Nanobody contacts with archaeal MoaE

This site on the archaeal molybdenum cofactor biosynthesis protein MoaE mixes exposed hydrophobic side chains with lysines, arginines and open backbone groups. A binder has to cover the greasy surfaces while offering partners to the polar groups it buries alongside them. Nothing here has been tested at the bench: structures and effects on binding are all predictions.

The target sequence is: MIALRRTRIDVEAVLDTVRRQDAGAVAVFLGTVRADPGVRALDYEVFGPMARAKLREVADAARARFGVLAMSIVHRLGHVPLGEDAVVIACSAPHRAAAFEACAWTMDEVKRIVPIWKSELPPSPAKARARKRRKDRAGPRRPRASPPRRG

The starting nanobody is: QVQLQESGGGLVQAGGSLRLSCTASGRTFDINYYGWFRQAPGKEREFVATVFTDDGSTDYADSVKGRFTISRDNAKNTVYLQMNSLKPEDTAVYYCAALVSEEDSSFDSKLYWGQGTQVTVSS

The predicted pose of the binder on its target:
């Protein structure tokens, strides 16, 4: 499964897509929104139309390089609350070494070649709601203001 | 930290051409993508073109395909947007963008923006 989703990722459903009778191992990576100072949530967007194609390229390269049986990459777009998953990578292999190596390598490649970026949302809900309302009416004019996600 | 400076905007008649430039400074080795976005009055900022720094592959918004070409000069840390067959609908502020992998994250990248350059296409 190669997907970009604007809803909460169902991790168990993603794991089920890579289960195989001939797989002795399933490895998973969960990229979760971390509680950094000044961060309440992250907003993820794509940079151009090629993101899904690049995700597929990474998955195909991982299969060829490590001999994995199945690979799924799901990246969430839009608003991601603190502690929720922004990306899930799952892979299955006959044995654990290939599964772990492929999973780790896949995340490094996604970060390198897939054009997805984050923005940070600040921790002041009352002021953030007022500013969001003004910016939604006019939109955040990113070059004049700092990116909307600066905490 | 990455800083971007655009240049080359101006006034041009419909059917004309302009070439925009964007020079990157700071930690430019970590830039994975350069891109151009634009924002017309009263509209959302929209994607125009991108180039991948690894293999030079490009992509374009449908509205500019065949008319616009993105290119780069690695030695100068400069990306260009050649805009041909310009239309009044291309009137906007054009922004350079650079996508950089964050070292303090296992999976995230950060987008840096230029200040923008005005392009006005008259009838």
């Amino acid at each position: 499964m190669i997907a970009l989703r604007r809803t909460r990722i169902d991790v168990e459903a993603v794991l089920d897509t890579v289960r195989r009778q001939d797989a002795g191992a399933v490895a998973v990576f969960l990229g979760t929104v971390r509680a950094d100072p000044g961060v309440r949530a992250l907003d993820y967007e794509v940079f151009g139309p090629m993101a899904r194609a690049k995700l597929r390229e990474v998955a195909d390269a991982a299969r060829a390089r490590f001999g994995v049986l199945a690979m799924s990459i799901v990246h969430r777009l839009g608003h991601v609350p603190l502690g929720e998953d922004a990306v899930v990578i799952a892979c299955s292999a006959p044995h654990r070494a290939a599964a772990f190596e492929a999973c780790a390598w896949t995340m490094d490649e996604v970060k390198r070649i897939v054009p997805i970026w984050k923005s940070e949302l600040p921790p002041s809900p009352a002021k953030a709601r007022a500013r969001k309302r003004r910016k939604d009416r006019a939109g955040p004019r990113r070059p004049r203001a700092s990116p909307p996600r600066r905490g | 930290q990455v800083q971007l400076q655009e240049s080359g905007g101006g006034l041009v008649q419909a059917g004309g051409s302009l070439r925009l430039s964007c020079t990157a400074s700071g930690r430019t080795f970590d830039i994975n993508y350069y891109g151009w976005f634009r924002q017309a009055p009263g509209k959302e900022r929209e994607f125009v073109a991108t180039v991948f720094t690894d293999d030079g592959s490009t992509d374009y918004a449908d509205s500019v395909k065949g008319r616009f070409t993105i290119s780069r000069d690695n030695a100068k840390n400069t990306v260009y947007l050649q805009m041909n067959s310009l239309k009044p609908e291309d009137t906007a502020v054009y922004y350079c963008a650079a996508l950089v992998s964050e070292e303090d994250s296992s999976f995230d990248s950060k987008l840096y923006w230029g200040q923008g350059t005005q392009v006005t296409v008259s009838s």

Residues are numbered sequentially along each chain, not by an antibody scheme. At the start, the binder's CDR1 and CDR2 lie against the target's Phe47, Met50, Arg112 and Ile113, while CDR3 reaches Lys111, Lys118 and a hydrophobic patch around Phe29. Each variant is built on the baseline, the best design so far, and compared with it.

The first variant, Glu102Asp/Ser109Asn/Lys110Val in CDR3, is superior by the score. Asp102 keeps the backbone hydrogen bond to the target's Lys111 and the salt bridge to its Lys118, and now also lies against Lys118. Asn109 bonds to the backbone of both lysines, as serine did. Val110 rests on Lys118, where the binder's lysine had no steady partner. The pose shifts, and the binder's Ser101 leaves Lys111. Removing a positive charge beside a target lysine plausibly helps, but no edit can be credited alone. All three enter the baseline.

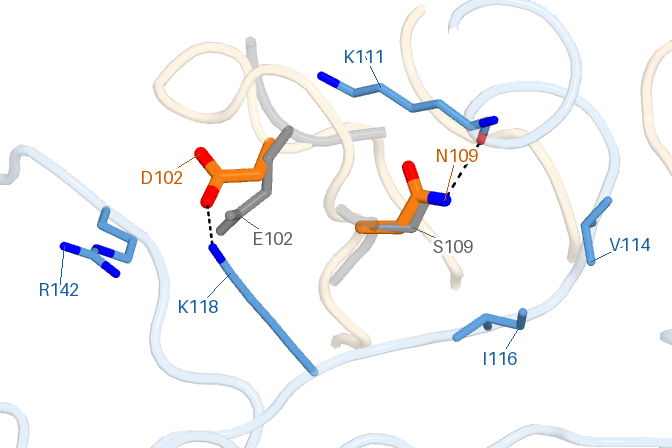
Ser109Asn and Glu102Asp near the target's Lys111, Ile116 and Lys118, with old side chains gray, new ones orange and target residues blue. In every panel, a dashed line is a polar contact in that particular model; the text counts only contacts that most of the models share.

With Ser57Glu in CDR2, the modelled interface deteriorates sharply. Serine only grazes the target's Lys54; glutamate forms a salt bridge with it but also approaches the target's own Glu57. The pose shifts, the binder's Tyr33 loses its hydrogen bond to the Ile113 backbone, and its Asp59 leaves Pro49. An acid here seems to cost more than the ion pair returns.

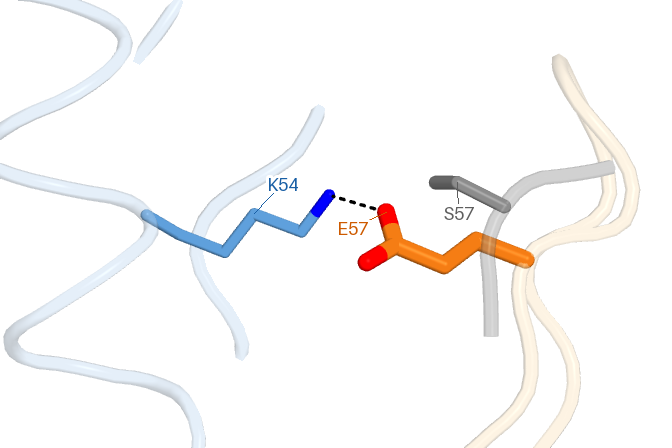
Ser57Glu beside the target's Lys54.

Leu99Met, in CDR3, improves the modelled interface. Leucine touches the target's Phe47, Pro115 and Trp117, and methionine keeps the latter two. Elsewhere, the binder's Phe37 reaches Trp117, its Ser57 hydrogen-bonds to Lys54, and its Asp59 bonds to the Met50 backbone. The flexible, unbranched side chain may let the surrounding surfaces settle together. Met99 is carried forward.

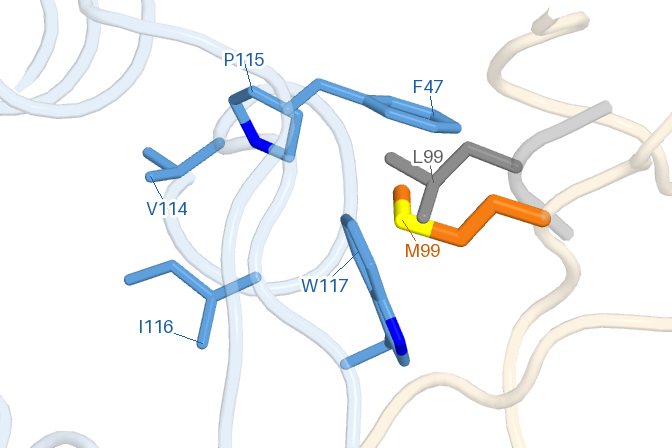
Leu99Met among the target's Phe47, Pro115 and Trp117.

Tyr33Phe, in CDR1, is far inferior by the score. Tyrosine nestles among the target's Phe47, Met50, Ile113 and Pro115 and hydrogen-bonds to the Ile113 backbone. Phenylalanine retains only Pro115, and although neighbouring binder residues find new contacts, the shifted pose loses others around the target's Phe47 and Trp117. Since only a hydroxyl is removed, that group probably holds the ring in place.

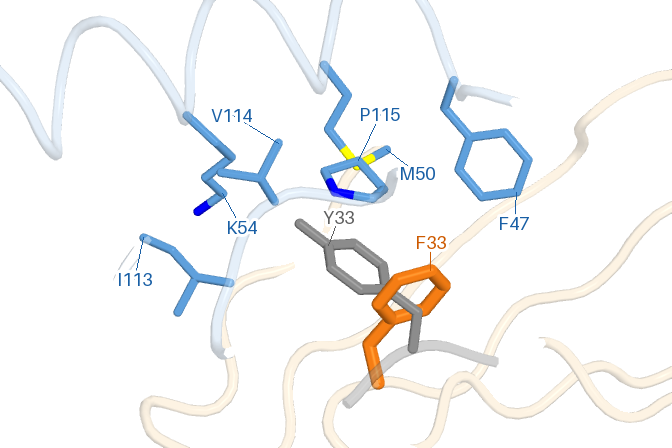
Tyr33Phe with the target's Phe47, Met50, Ile113 and Pro115.

Ser57Asp brings a large deterioration in the modelled interface. Serine's hydrogen bond to the target's Lys54 disappears, and aspartate finds no lasting partner. As the pose moves, the binder's Asn32 loses the Arg112 backbone and its Tyr33 comes away from Phe47 and Met50. Both acids fare badly at this position, which suggests that the negative charge itself is unwelcome.

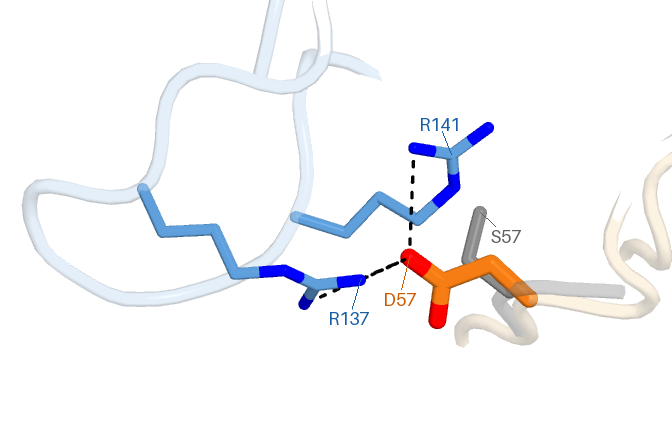
Ser57Asp, with the old binder laid onto the new pose and the target's Arg137 and Arg141 drawn.

Asp59Glu, in CDR2, leaves the score essentially level. Both acids lie against the target's Pro49 and Met50, though the longer one lacks the bond to the Met50 backbone, and some binder contacts with the target's Phe47 and Trp117 lapse. That hydrogen bond appears dispensable. The baseline keeps Asp59.

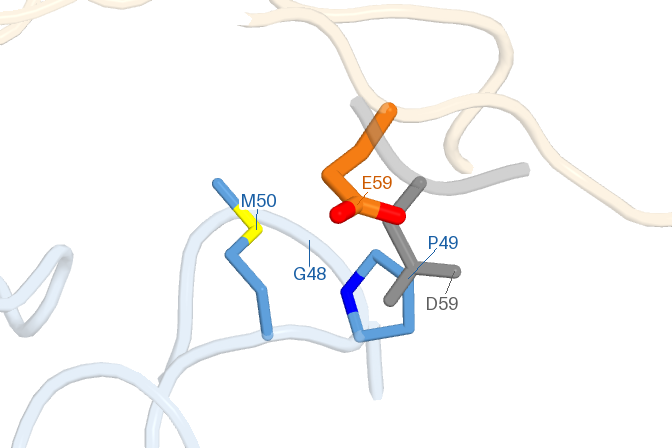
Asp59Glu beside the target's Gly48, Pro49 and Met50.

Asp55Trp/Asp102His/Phe107Val, spanning CDR2 and CDR3, is inferior by a wide margin. Trp55 merely brushes the target's Lys54 and Arg112, where aspartate paired with Lys54. His102 keeps the backbone bond to Lys111 but gives up Lys118. Phe107 covers the target's Phe29, Gly31, Thr32, Ala86, Val87 and Met107, whereas the small valine reaches only the last two. The pose also shifts. Lost charge pairing and an underfilled hydrophobic patch could both contribute, and their shares cannot be separated.

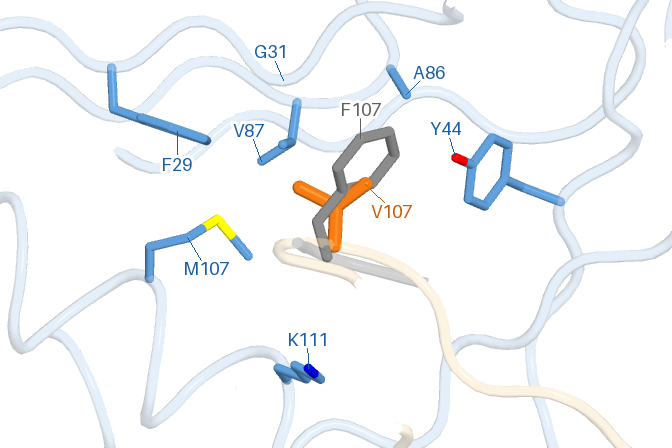
Phe107Val in the patch around the target's Phe29, Ala86, Val87 and Met107.

The modelled interface deteriorates with Thr50Trp in CDR2. Threonine sits against the target's Phe47, while the indole meets Met50 and Trp117 instead. The binder's Asp55 loses its salt bridge to Lys54, and its Ser101 loses a hydrogen bond to Lys111. The bulky ring may prop the surfaces apart at the expense of these polar contacts.

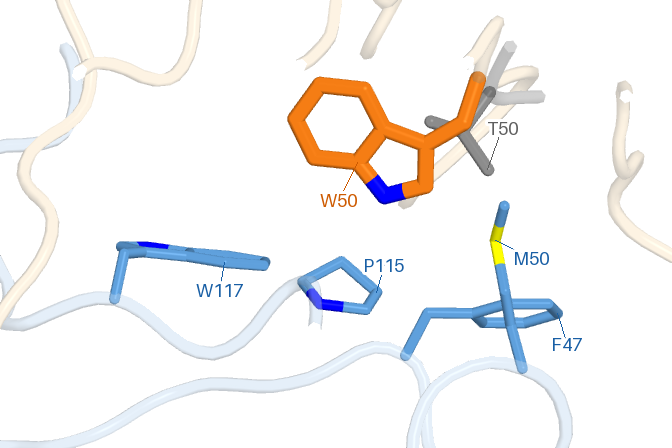
Thr50Trp among the target's Phe47, Met50, Pro115 and Trp117.

Phe52Trp, also in CDR2, proves greatly inferior by the score. Phenylalanine contacts the target's Ile113; tryptophan adds Met50, Lys54 and a hydrogen bond to the Ile113 backbone. The binder's Tyr33, however, loses that same backbone bond and its contact with Met50 and Ile113. The indole seems to compete for the tyrosine's place, so a residue that looks better on its own can harm the whole.

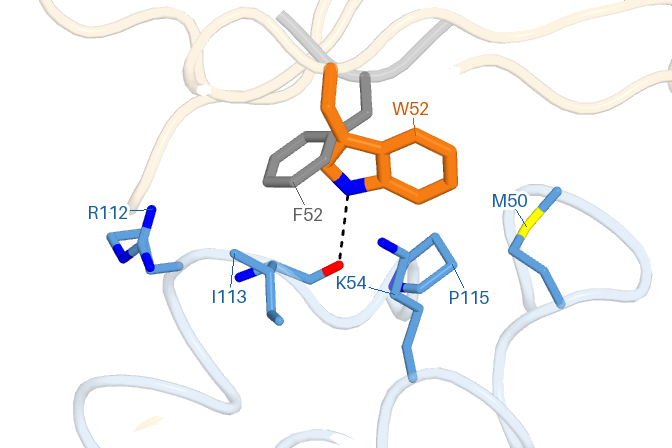
Phe52Trp near the target's Met50, Lys54 and Ile113.

For Asn109Thr in CDR3, the score is inferior. In the baseline, asparagine hydrogen-bonds to the backbone of the target's Lys111 and Ile116, touches Lys111 and Trp117, and pairs main chain to main chain with Lys118. Threonine, in a different pose, bonds to Lys118 and lies against it and Glu120. Serine also supported the main-chain pairing, so threonine's branching is a likelier cause than its shortness.

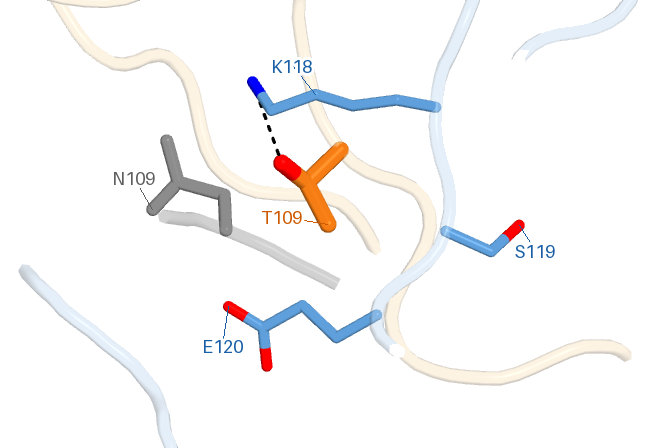
Asn109Thr, with the old binder laid onto the new pose and the target's Lys118, Ser119 and Glu120 drawn.

Glu103Phe, in CDR3, makes the modelled interface deteriorate severely. Glutamate has no persistent target contact, and phenylalanine only skims Lys111. The binder's Phe107 gains Tyr44, while its Asp102 and Asn109 lose close contact with Lys118 and Lys111 respectively. These changes hardly explain so large a drop; the acid may help shape the loop or complement the basic surface from a distance.

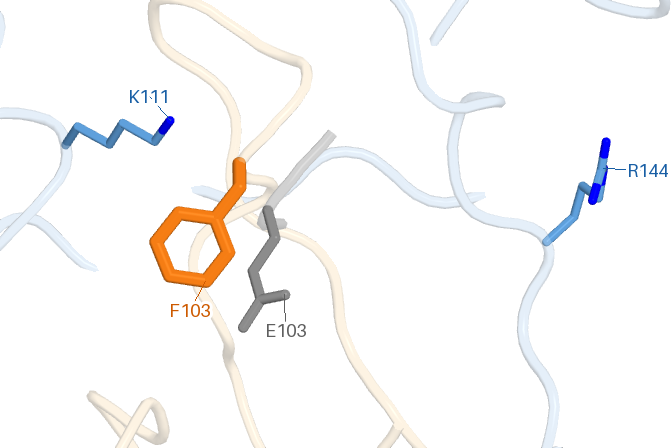
Glu103Phe with the target's Lys111 and Arg144.

Tyr33Asn/Tyr34Lys/Tyr112Trp, across CDR1 and CDR3, is far inferior by the score. No reliable pose emerges, so the new contacts cannot be described. In the baseline, Tyr34 grazes the target's Phe47 and Tyr112 has no steady partner, whereas Tyr33 is firmly engaged. Its removal is a reasonable suspect given Tyr33Phe, but is not isolated here.

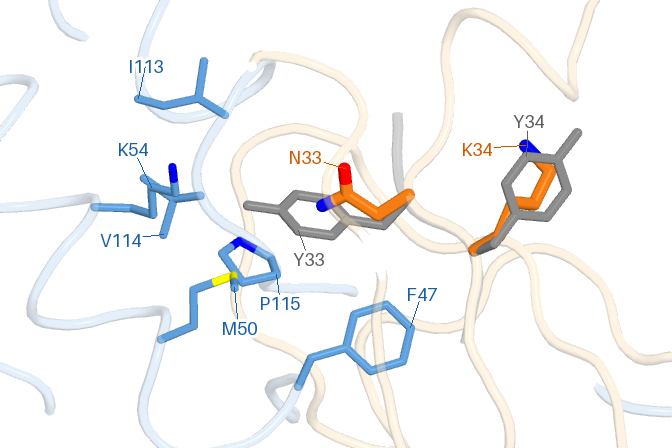
Tyr33Asn and Tyr34Lys, with the variant laid onto the earlier pose near the target's Phe47, Met50, Ile113 and Pro115.

Under Tyr33Trp, the modelled interface deteriorates. Like phenylalanine, tryptophan keeps only the target's Pro115, losing Phe47, Met50 and Ile113 along with the backbone bond. The pose shifts, and the binder's Asn32 trades the Arg112 backbone for that of Lys111. The drop is smaller than with phenylalanine, but the indole evidently cannot reproduce tyrosine's ring and hydroxyl geometry.

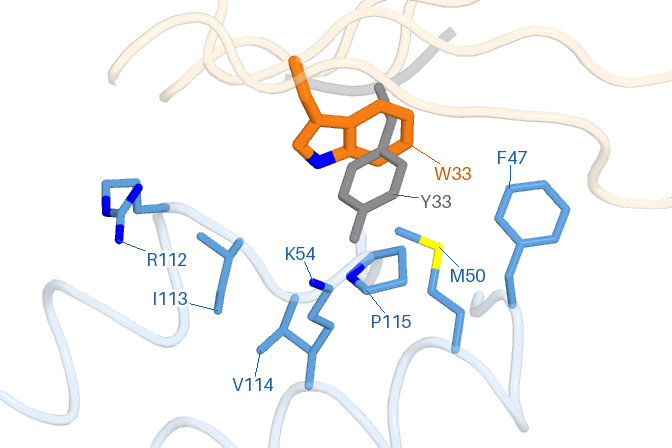
Tyr33Trp among the target's Phe47, Met50, Ile113 and Pro115.

Tyr34Met, in CDR1, comes out superior by the score. Either side chain makes only glancing contact with the target's Phe47, so the effect is probably indirect. In the shifted pose, the binder's Met99 gains that phenylalanine and its Trp113 gains Trp117, while its Phe37 and Asn109 leave Trp117 and its Ser101 loses a bond to Lys111. A slimmer residue may let the hydrophobic neighbours fit better. Met34 joins the baseline.

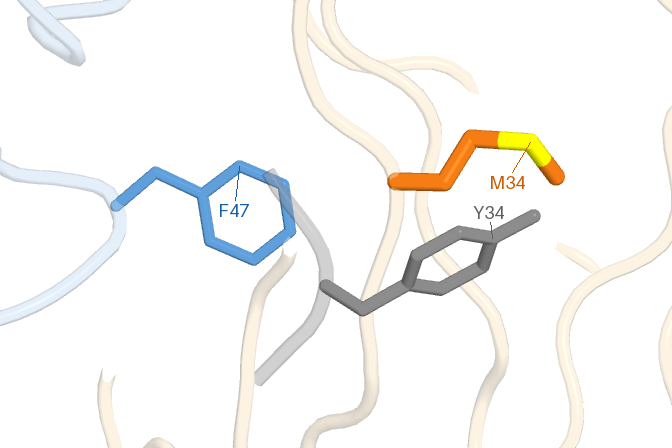
Tyr34Met beside the target's Phe47.

Asp108Asn, in CDR3, makes no appreciable difference to the score. The amide preserves the hydrogen bond to the target's Tyr44 and the contact with Tyr44 and Lys118, but not the salt bridge to Lys118. Shape and hydrogen bonding seem to matter more than charge here, perhaps because the binder's Asp102 also pairs with that lysine. Asp108 stays.

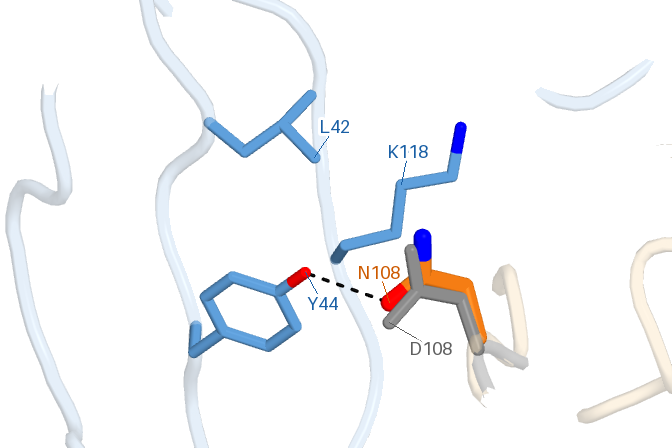
Asp108Asn near the target's Leu42, Tyr44 and Lys118.

The best design carries Tyr34Met/Leu99Met/Glu102Asp/Ser109Asn/Lys110Val. It is far superior to the start by the score, and its interface is predicted with confidence.

Its sequence is: QVQLQESGGGLVQAGGSLRLSCTASGRTFDINYMGWFRQAPGKEREFVATVFTDDGSTDYADSVKGRFTISRDNAKNTVYLQMNSLKPEDTAVYYCAAMVSDEDSSFDNVLYWGQGTQVTVSS

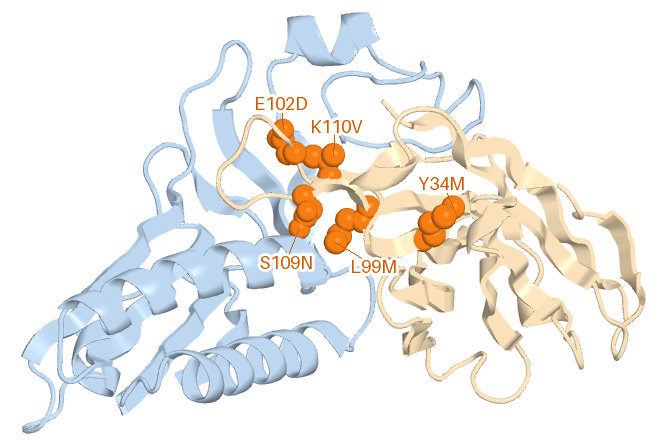
The final complex, with the target pale blue, the binder pale orange and side chains that differ from the start as orange spheres.

The predictions favor a binder that covers the target's Phe47, Met50, Ile113, Pro115 and Trp117 without crowding them. That means tyrosine at binder position 33 to reach the Ile113 backbone, threonine at 50, phenylalanine at 52, and flexible methionines at 34 and 99. In CDR3, the favored design uses Phe107 to cover the target's Phe29 patch, Asn109 to bond to the target backbone, and Asp102 and Val110 against Lys118, though 102, 107 and 110 were only changed in combinations. Position 59 tolerates either acid, and 108 an acid or its amide. The models argue against acids at 57, tryptophan at 33, 50 or 52, phenylalanine at 33 or 103, and threonine at 109. A new contact is worth little when it displaces those already holding the pose.